# Shaping an antibody to an S4 domain

The surface this antibody covers is made of strands, their connecting loops and the edge of a helix, with nonpolar side chains lying among acidic and basic ones. It belongs to an RNA-binding S4 domain-containing protein from an Acholeplasmataceae bacterium.

Target sequence: MKTTINIDTAYIKLGQFLKYARITDDGAAAKRFLAENPVLVDGVPESRRGRKLYPGMEITVADGVYVIGKS

Starting antibody Fv, heavy and light chains: VH: QVQLVQSGAEVKKPGASVKVSCRASGYTSSSKSISWVRQAPGQGLEWMGWISMYDGDRDYSQKLQGRVTMTTDTSTNTVYMELRTLQSDDTAVYYCARTVYYLDSSGNYEYRIVWGQGTTVTVSS VL: DVVMTQSPLSLPVTLGQPASISCRSSQSLRKGNMRDLLNWFQQGPGQSPRRLIYKASNRASGVPDRFSGSGSGTDFTLKISRVEAEDVGVYYCMQNLQLPLTFGGGTKVEIK

All structures here are models, and every effect on binding comes from a calculation on the interface, not from an experiment. Residues are numbered sequentially along each chain, without a standard antibody scheme. Each round mutates the current lead, the best design so far, and is compared with it.

## Contacts near target P45 and Y54

What happens with heavy S29P/light L101F? Heavy S29 only grazes target G56, while light L101 rests against target P45. The pair is predicted to impair binding severely, and the starting design remains the lead. The variant cannot be placed reliably on the target. Proline may distort heavy CDR1, or phenylalanine may crowd target P45, but this round cannot separate the two.

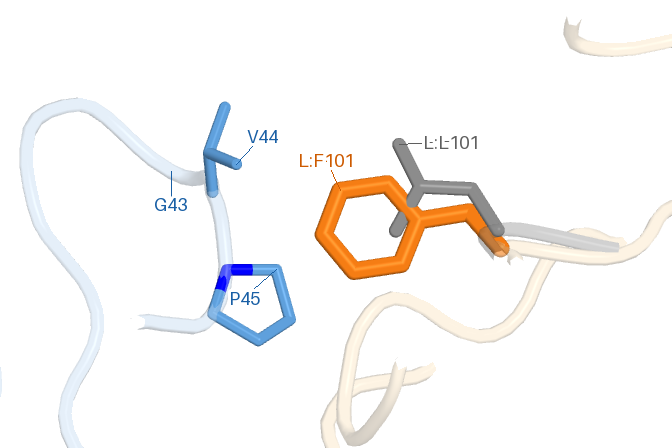
Light L101F near target G43, V44 and P45, overlaid on the earlier pose, with the old side chain gray, the new one orange and target residues blue. Only one of the repeated predictions is pictured each time, with dashes for its possible hydrogen bonds; only those that persist from model to model count as bonds in the text.

How does heavy Y54E/light L99G fare? Heavy Y54 lies against the target's own Y54, and light L99 covers target V44 and P45. The modelled interface deteriorates sharply, so neither mutation is kept. No dependable binding arrangement emerges. Both mutations remove nonpolar surface and one adds a negative charge, so either could be responsible.

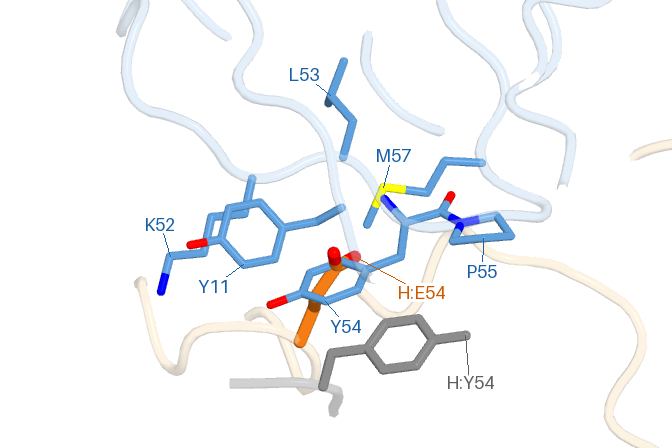
Heavy Y54E near target K52, Y54, P55 and M57, overlaid on the earlier pose.

## The CDR1 loops

What does heavy S33T/light N33L do? Heavy S33 hydrogen-bonds to target R51. Light N33 touches target A62 and bonds through its backbone to target N37. The variant outperforms the lead in silico and replaces it.

Heavy T33 now sits against target D42 and hydrogen-bonds to it, while heavy T99 loses its bond to the D42 backbone. Light L33 keeps both of the asparagine's contacts. Threonine retains a hydroxyl for the acid and leucine plausibly suits the nonpolar A62, though the credit belongs to the pair.

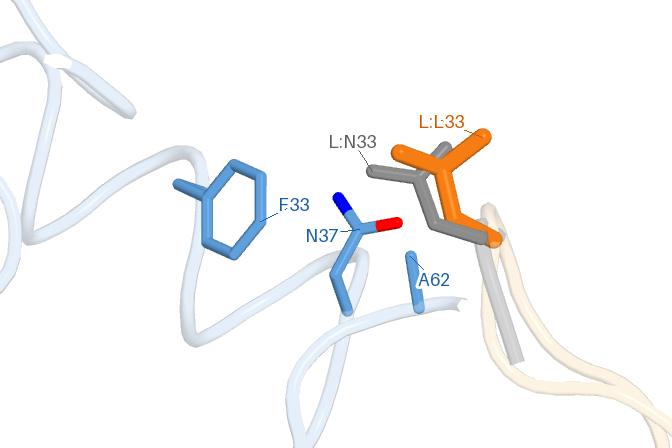
Light N33L beside target F33, N37 and A62.

And heavy T33K? The threonine touches and hydrogen-bonds to target D42. Lysine is predicted to weaken binding greatly, and threonine stays. The model finds no convincing placement for this variant. Although lysine could pair with an aspartate, a site that accepts serine and threonine probably lacks room for it, and target R51 nearby carries the same charge.

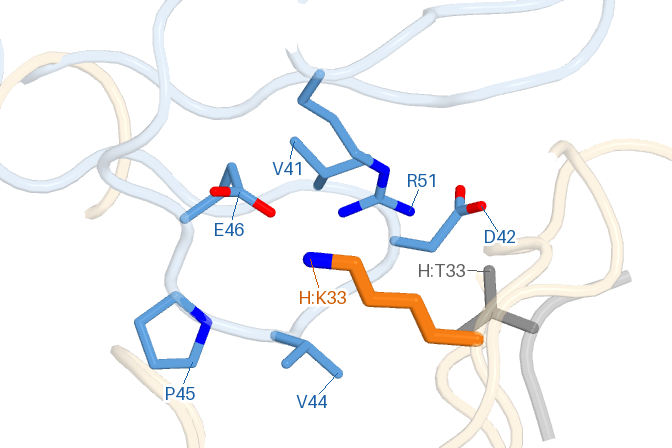
Heavy T33K among target D42, V44, E46 and R51, overlaid on the earlier pose.

What follows from light K31N? This lysine leans on target P38, and in the starting design also met target E36. The mutation underperforms in silico and is dropped. Its position on the target is uncertain, so any explanation is tentative: asparagine may be too short to cover the proline, and it gives up a positive charge near a glutamate.

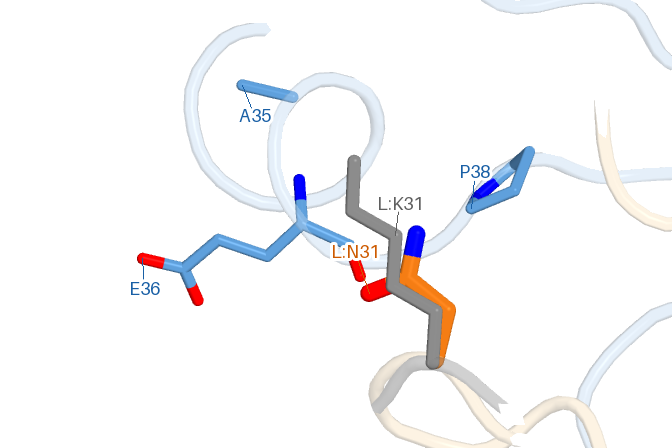
Light K31N beside target A35, E36 and P38.

## The CDR3 loops

How does the interface respond to heavy V100L? The valine has no lasting contact with the target. The modelled interface improves, and leucine is carried forward. It makes no lasting contact either, but heavy Y109 gains target V67 and light N96 gains target L40. The effect seems indirect, perhaps a change in how heavy CDR3 settles against the rest of the antibody.

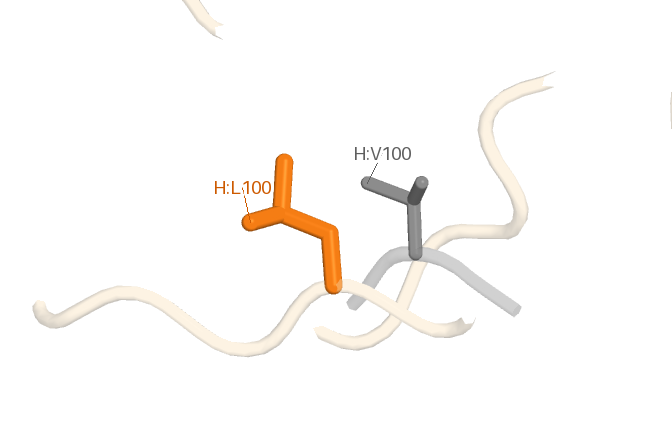
Heavy V100L, with no target residue close enough to be drawn.

What comes of light L99F? The leucine covers target V44 and P45. This mutation is predicted to impair binding, so the lead stands. Phenylalanine reaches the same residues, but heavy Y109 loses target V67 and light L33 loses target F33. The larger, stiffer ring may shift the antibody enough to loosen contacts elsewhere.

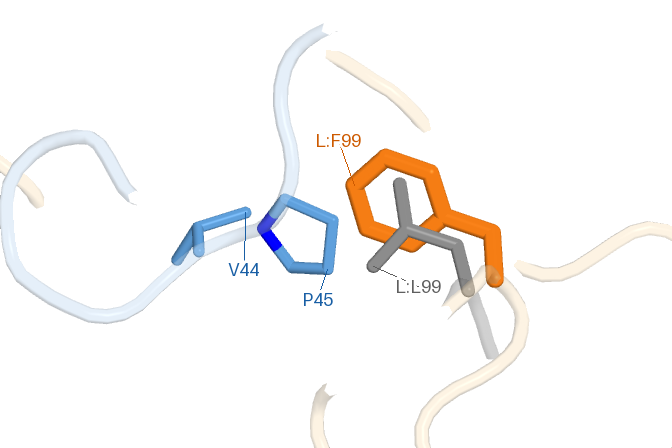
Light L99F against target V44 and P45.

What about light L99Y, replacing that same leucine over target V44 and P45? Here the modelled interface deteriorates drastically, and leucine is again retained. The complex no longer takes a trustworthy shape. Tyrosine has the bulk of phenylalanine plus a hydroxyl that may find no partner on this nonpolar patch. Both results suggest that an aliphatic side chain fits better than a ring.

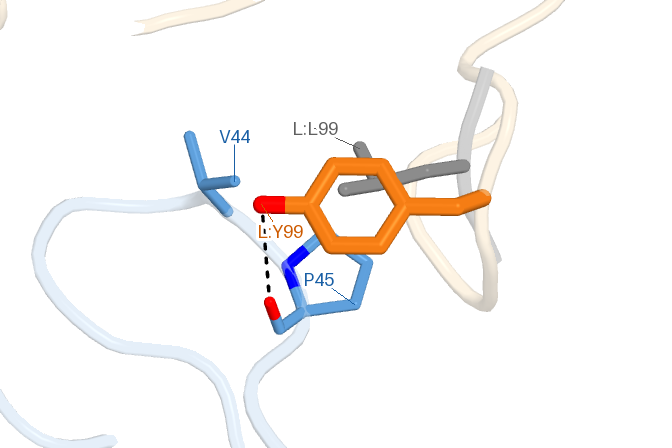
Light L99Y beside target V44 and P45.

## Around target G56 and L40

Where does heavy S52N/Y101T lead? Heavy S52 brushes target M57, and heavy Y101 lies against target E58. Together the mutations are predicted to strengthen binding, and both enter the lead.

Heavy N52 lightly touches target Y54 and M57, while heavy T101 meets target G56 and hydrogen-bonds to its backbone. Heavy Y54 gives up its contact with target M57 and a bond to the backbone of target P55. A short hydroxyl side chain may suit the exposed backbone at a glycine, but neither mutation is tested alone.

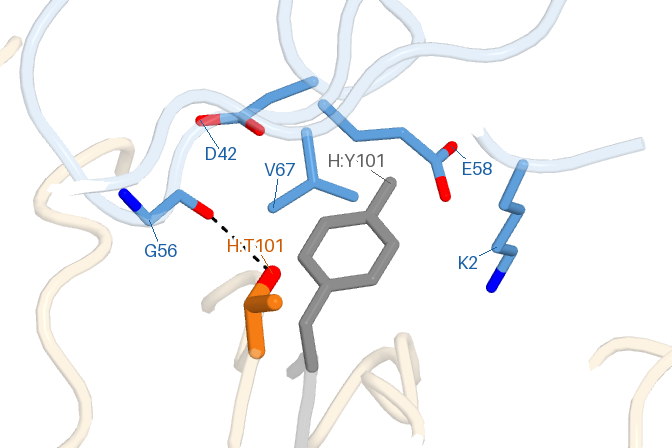
Heavy Y101T near target G56, E58 and V67.

What is the effect of heavy S31G? The serine hydrogen-bonds to target D42. Glycine is predicted to improve binding and is adopted. It makes only glancing contact with target D42, G56 and M57, but heavy T33 gains a hydrogen bond to target R51. Glycine's small size and flexibility may let the loop seat itself better, outweighing the lost bond.

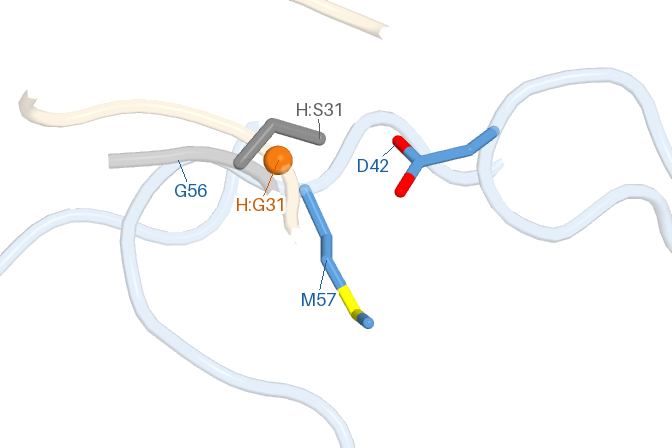
Heavy S31G near target D42, G56 and M57.

How does light N96D play out? The asparagine touches target L40 and hydrogen-bonds to the backbone of target G43. The variant underperforms badly in silico and is discarded. No reliable complex is obtained. Aspartate has nearly the same shape, but it cannot donate a hydrogen bond to a backbone carbonyl, and it would put a charge against a leucine. Either could explain the result.

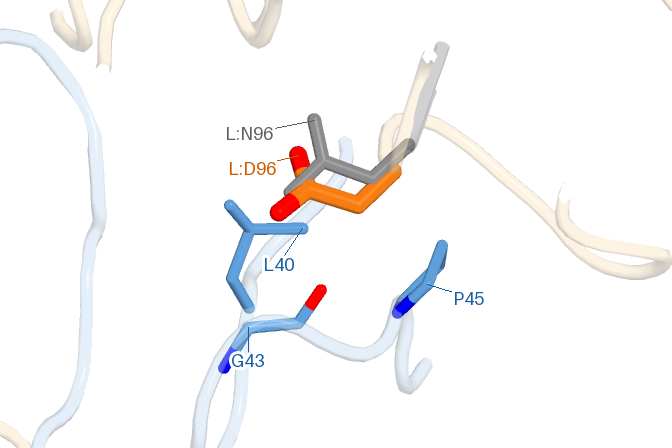
Light N96D near target L40, G43 and P45, overlaid on the earlier pose.

What happens with heavy T101I/light L33N? Heavy T101 touches target G56 and V67 and bonds to the G56 backbone. Light L33, here returned to its starting residue, touches target A62 and makes a backbone bond to target N37. The pair is predicted to weaken binding, leaving the lead unchanged.

Heavy I101 keeps only target V67, whereas light N33 preserves the leucine's contacts. Heavy Y109 also loses target T4, and light N96 loses target L40. The missing threonine hydroxyl is a plausible cause, though the light-chain reversion may contribute.

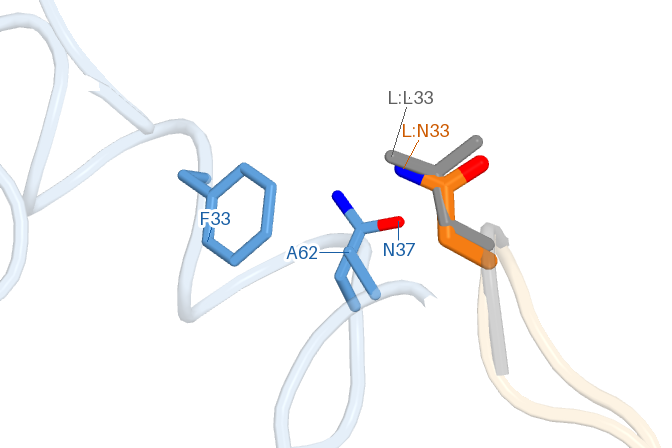
Light L33N beside target F33, N37 and A62.

## The charged and polar patches

What does heavy D57E bring? The aspartate forms salt bridges with target R48 and R51, while sitting near the like-charged target E46. Predicted binding is essentially unchanged, and the lead keeps aspartate. Glutamate lies against R48 and pairs with it but no longer with R51, and heavy Y109 loses target T4. Leaving E46 behind may offset these losses, so an acid of either length appears to serve.

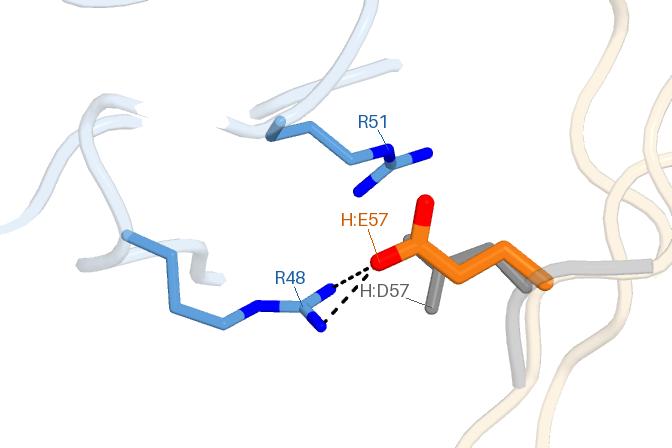
Heavy D57E beside target R48 and R51.

How does heavy E110D/Y111S compare? Heavy E110 skims target K2, and heavy Y111 rests on target E58. The modelled interface improves, making this the current lead.

Heavy D110 has no persistent target contact, but heavy S111 hydrogen-bonds to target E58, and heavy K32 gains contact with target D42. A small hydrogen-bond donor probably suits the glutamate better than a ring does, although the two mutations' contributions are not separated.

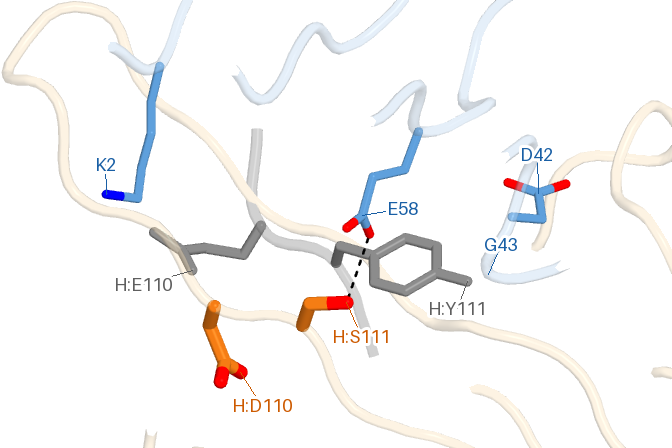
Heavy E110D/Y111S near target K2, D42, G43 and E58.

What results from light N96L? The asparagine still touches target L40 and bonds to the backbone of target G43. Leucine underperforms in silico and is not kept. It touches both residues but cannot make the hydrogen bond. Light L99 gains target V44, while light L37 loses target L40. Together with the aspartate result, this suggests that the position needs a neutral donor.

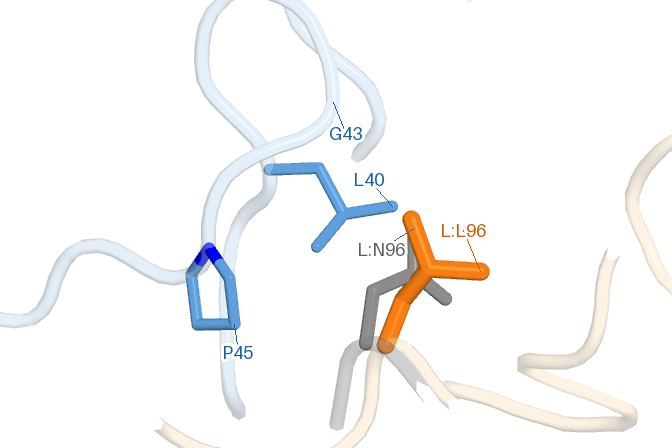
Light N96L near target L40, G43 and P45.

What about heavy D55H? The aspartate touches target Y54 and hydrogen-bonds to it. Histidine is predicted to impair binding, so aspartate remains. The new ring keeps the contact without the bond. Heavy Y54 also loses target Y54, and heavy D57 loses its salt bridges to target R48 and R51. The bulkier residue seems to disturb the whole of heavy CDR2.

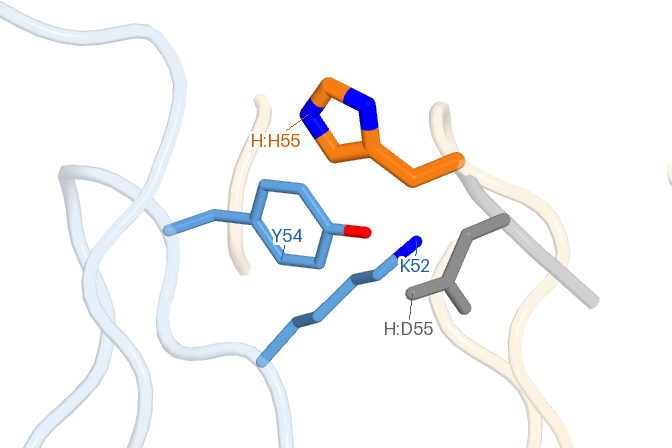
Heavy D55H beside target K52 and Y54.

How does heavy Y54K fare? The tyrosine lies against target Y54. The variant performs about as well as the lead in silico, and tyrosine is retained. Lysine touches the same residue, presumably with the nonpolar stretch of its side chain. A ring therefore seems optional here, and the earlier heavy Y54E/light L99G result cannot be put down simply to losing it.

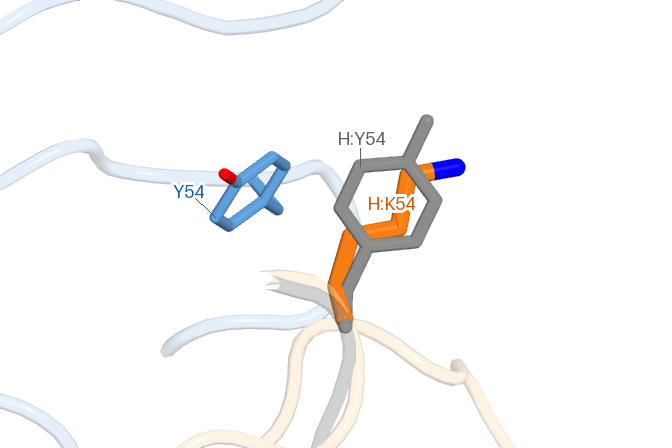
Heavy Y54K against target Y54.

What does heavy T99L do? In the current lead, this threonine touches and hydrogen-bonds to target D42. The modelled interface deteriorates, and the mutation is rejected.

Leucine holds no steady contact with the target. Heavy L100 gains target G43 and heavy Y102 makes a backbone bond to target E58, but heavy K32 loses target D42, heavy S111 loses its bond to target E58, and light N96 loses target L40. A larger nonpolar residue beside the aspartate probably forces the loop to rearrange.

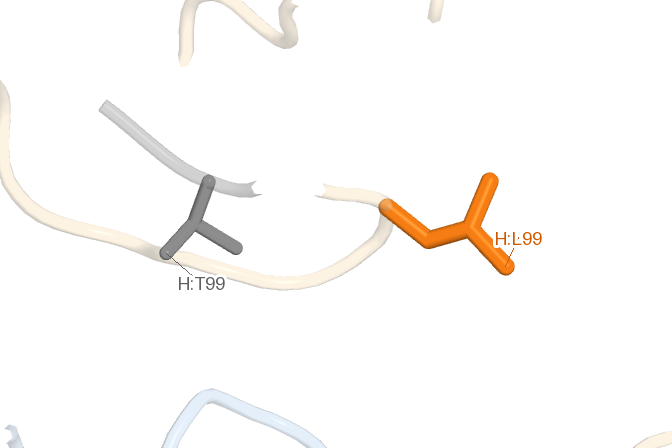
Heavy T99L, with the old binder overlaid on the new pose and no target residue close enough to be drawn.

## The whole interface

The best design carries heavy S31G/S33T/S52N/V100L/Y101T/E110D/Y111S and light N33L. It is predicted to bind far better than the starting antibody, and its interface is modelled with confidence.

Final sequences: VH: QVQLVQSGAEVKKPGASVKVSCRASGYTSSGKTISWVRQAPGQGLEWMGWINMYDGDRDYSQKLQGRVTMTTDTSTNTVYMELRTLQSDDTAVYYCARTLTYLDSSGNYDSRIVWGQGTTVTVSS VL: DVVMTQSPLSLPVTLGQPASISCRSSQSLRKGLMRDLLNWFQQGPGQSPRRLIYKASNRASGVPDRFSGSGSGTDFTLKISRVEAEDVGVYYCMQNLQLPLTFGGGTKVEIK

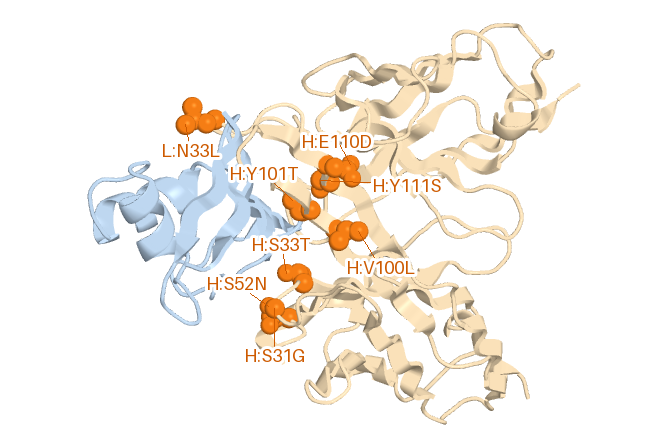
The whole final complex, with the target pale blue, the binder pale orange and side chains that differ from the start as orange spheres.

The predictions favor small hydroxyl side chains facing the target's acids. Heavy T33 and T99 hydrogen-bond to target D42, which also forms a salt bridge with heavy K32. Heavy T101 and S111 bond to target E58 in the final model, as does heavy Y109. Across from target R48, R51 and Y54, the models favor acids: aspartate at heavy 55 and either aspartate or glutamate at heavy 57.

The target's nonpolar patches are best served in these models by moderately sized, mostly aliphatic residues. Light L99 and L101 cover target P45, light K31, M34 and L97 meet target P38, and light L33 reaches target F33 and A62. Light N96 supplies a neutral donor beside target L40 and G43. Heavy W50 against target V44 and R51, and heavy L103 against target K2, T3 and V67, also contribute contacts but were never varied.

Glycine at heavy 31 and leucine at heavy 100 are favored, apparently for how they position their loops, while heavy 54 tolerates lysine. The predictions argue against rings at light 99, aspartate or leucine at light 96, asparagine at light 31, histidine at heavy 55, and long or bulky side chains at heavy 33 and 99, next to target D42.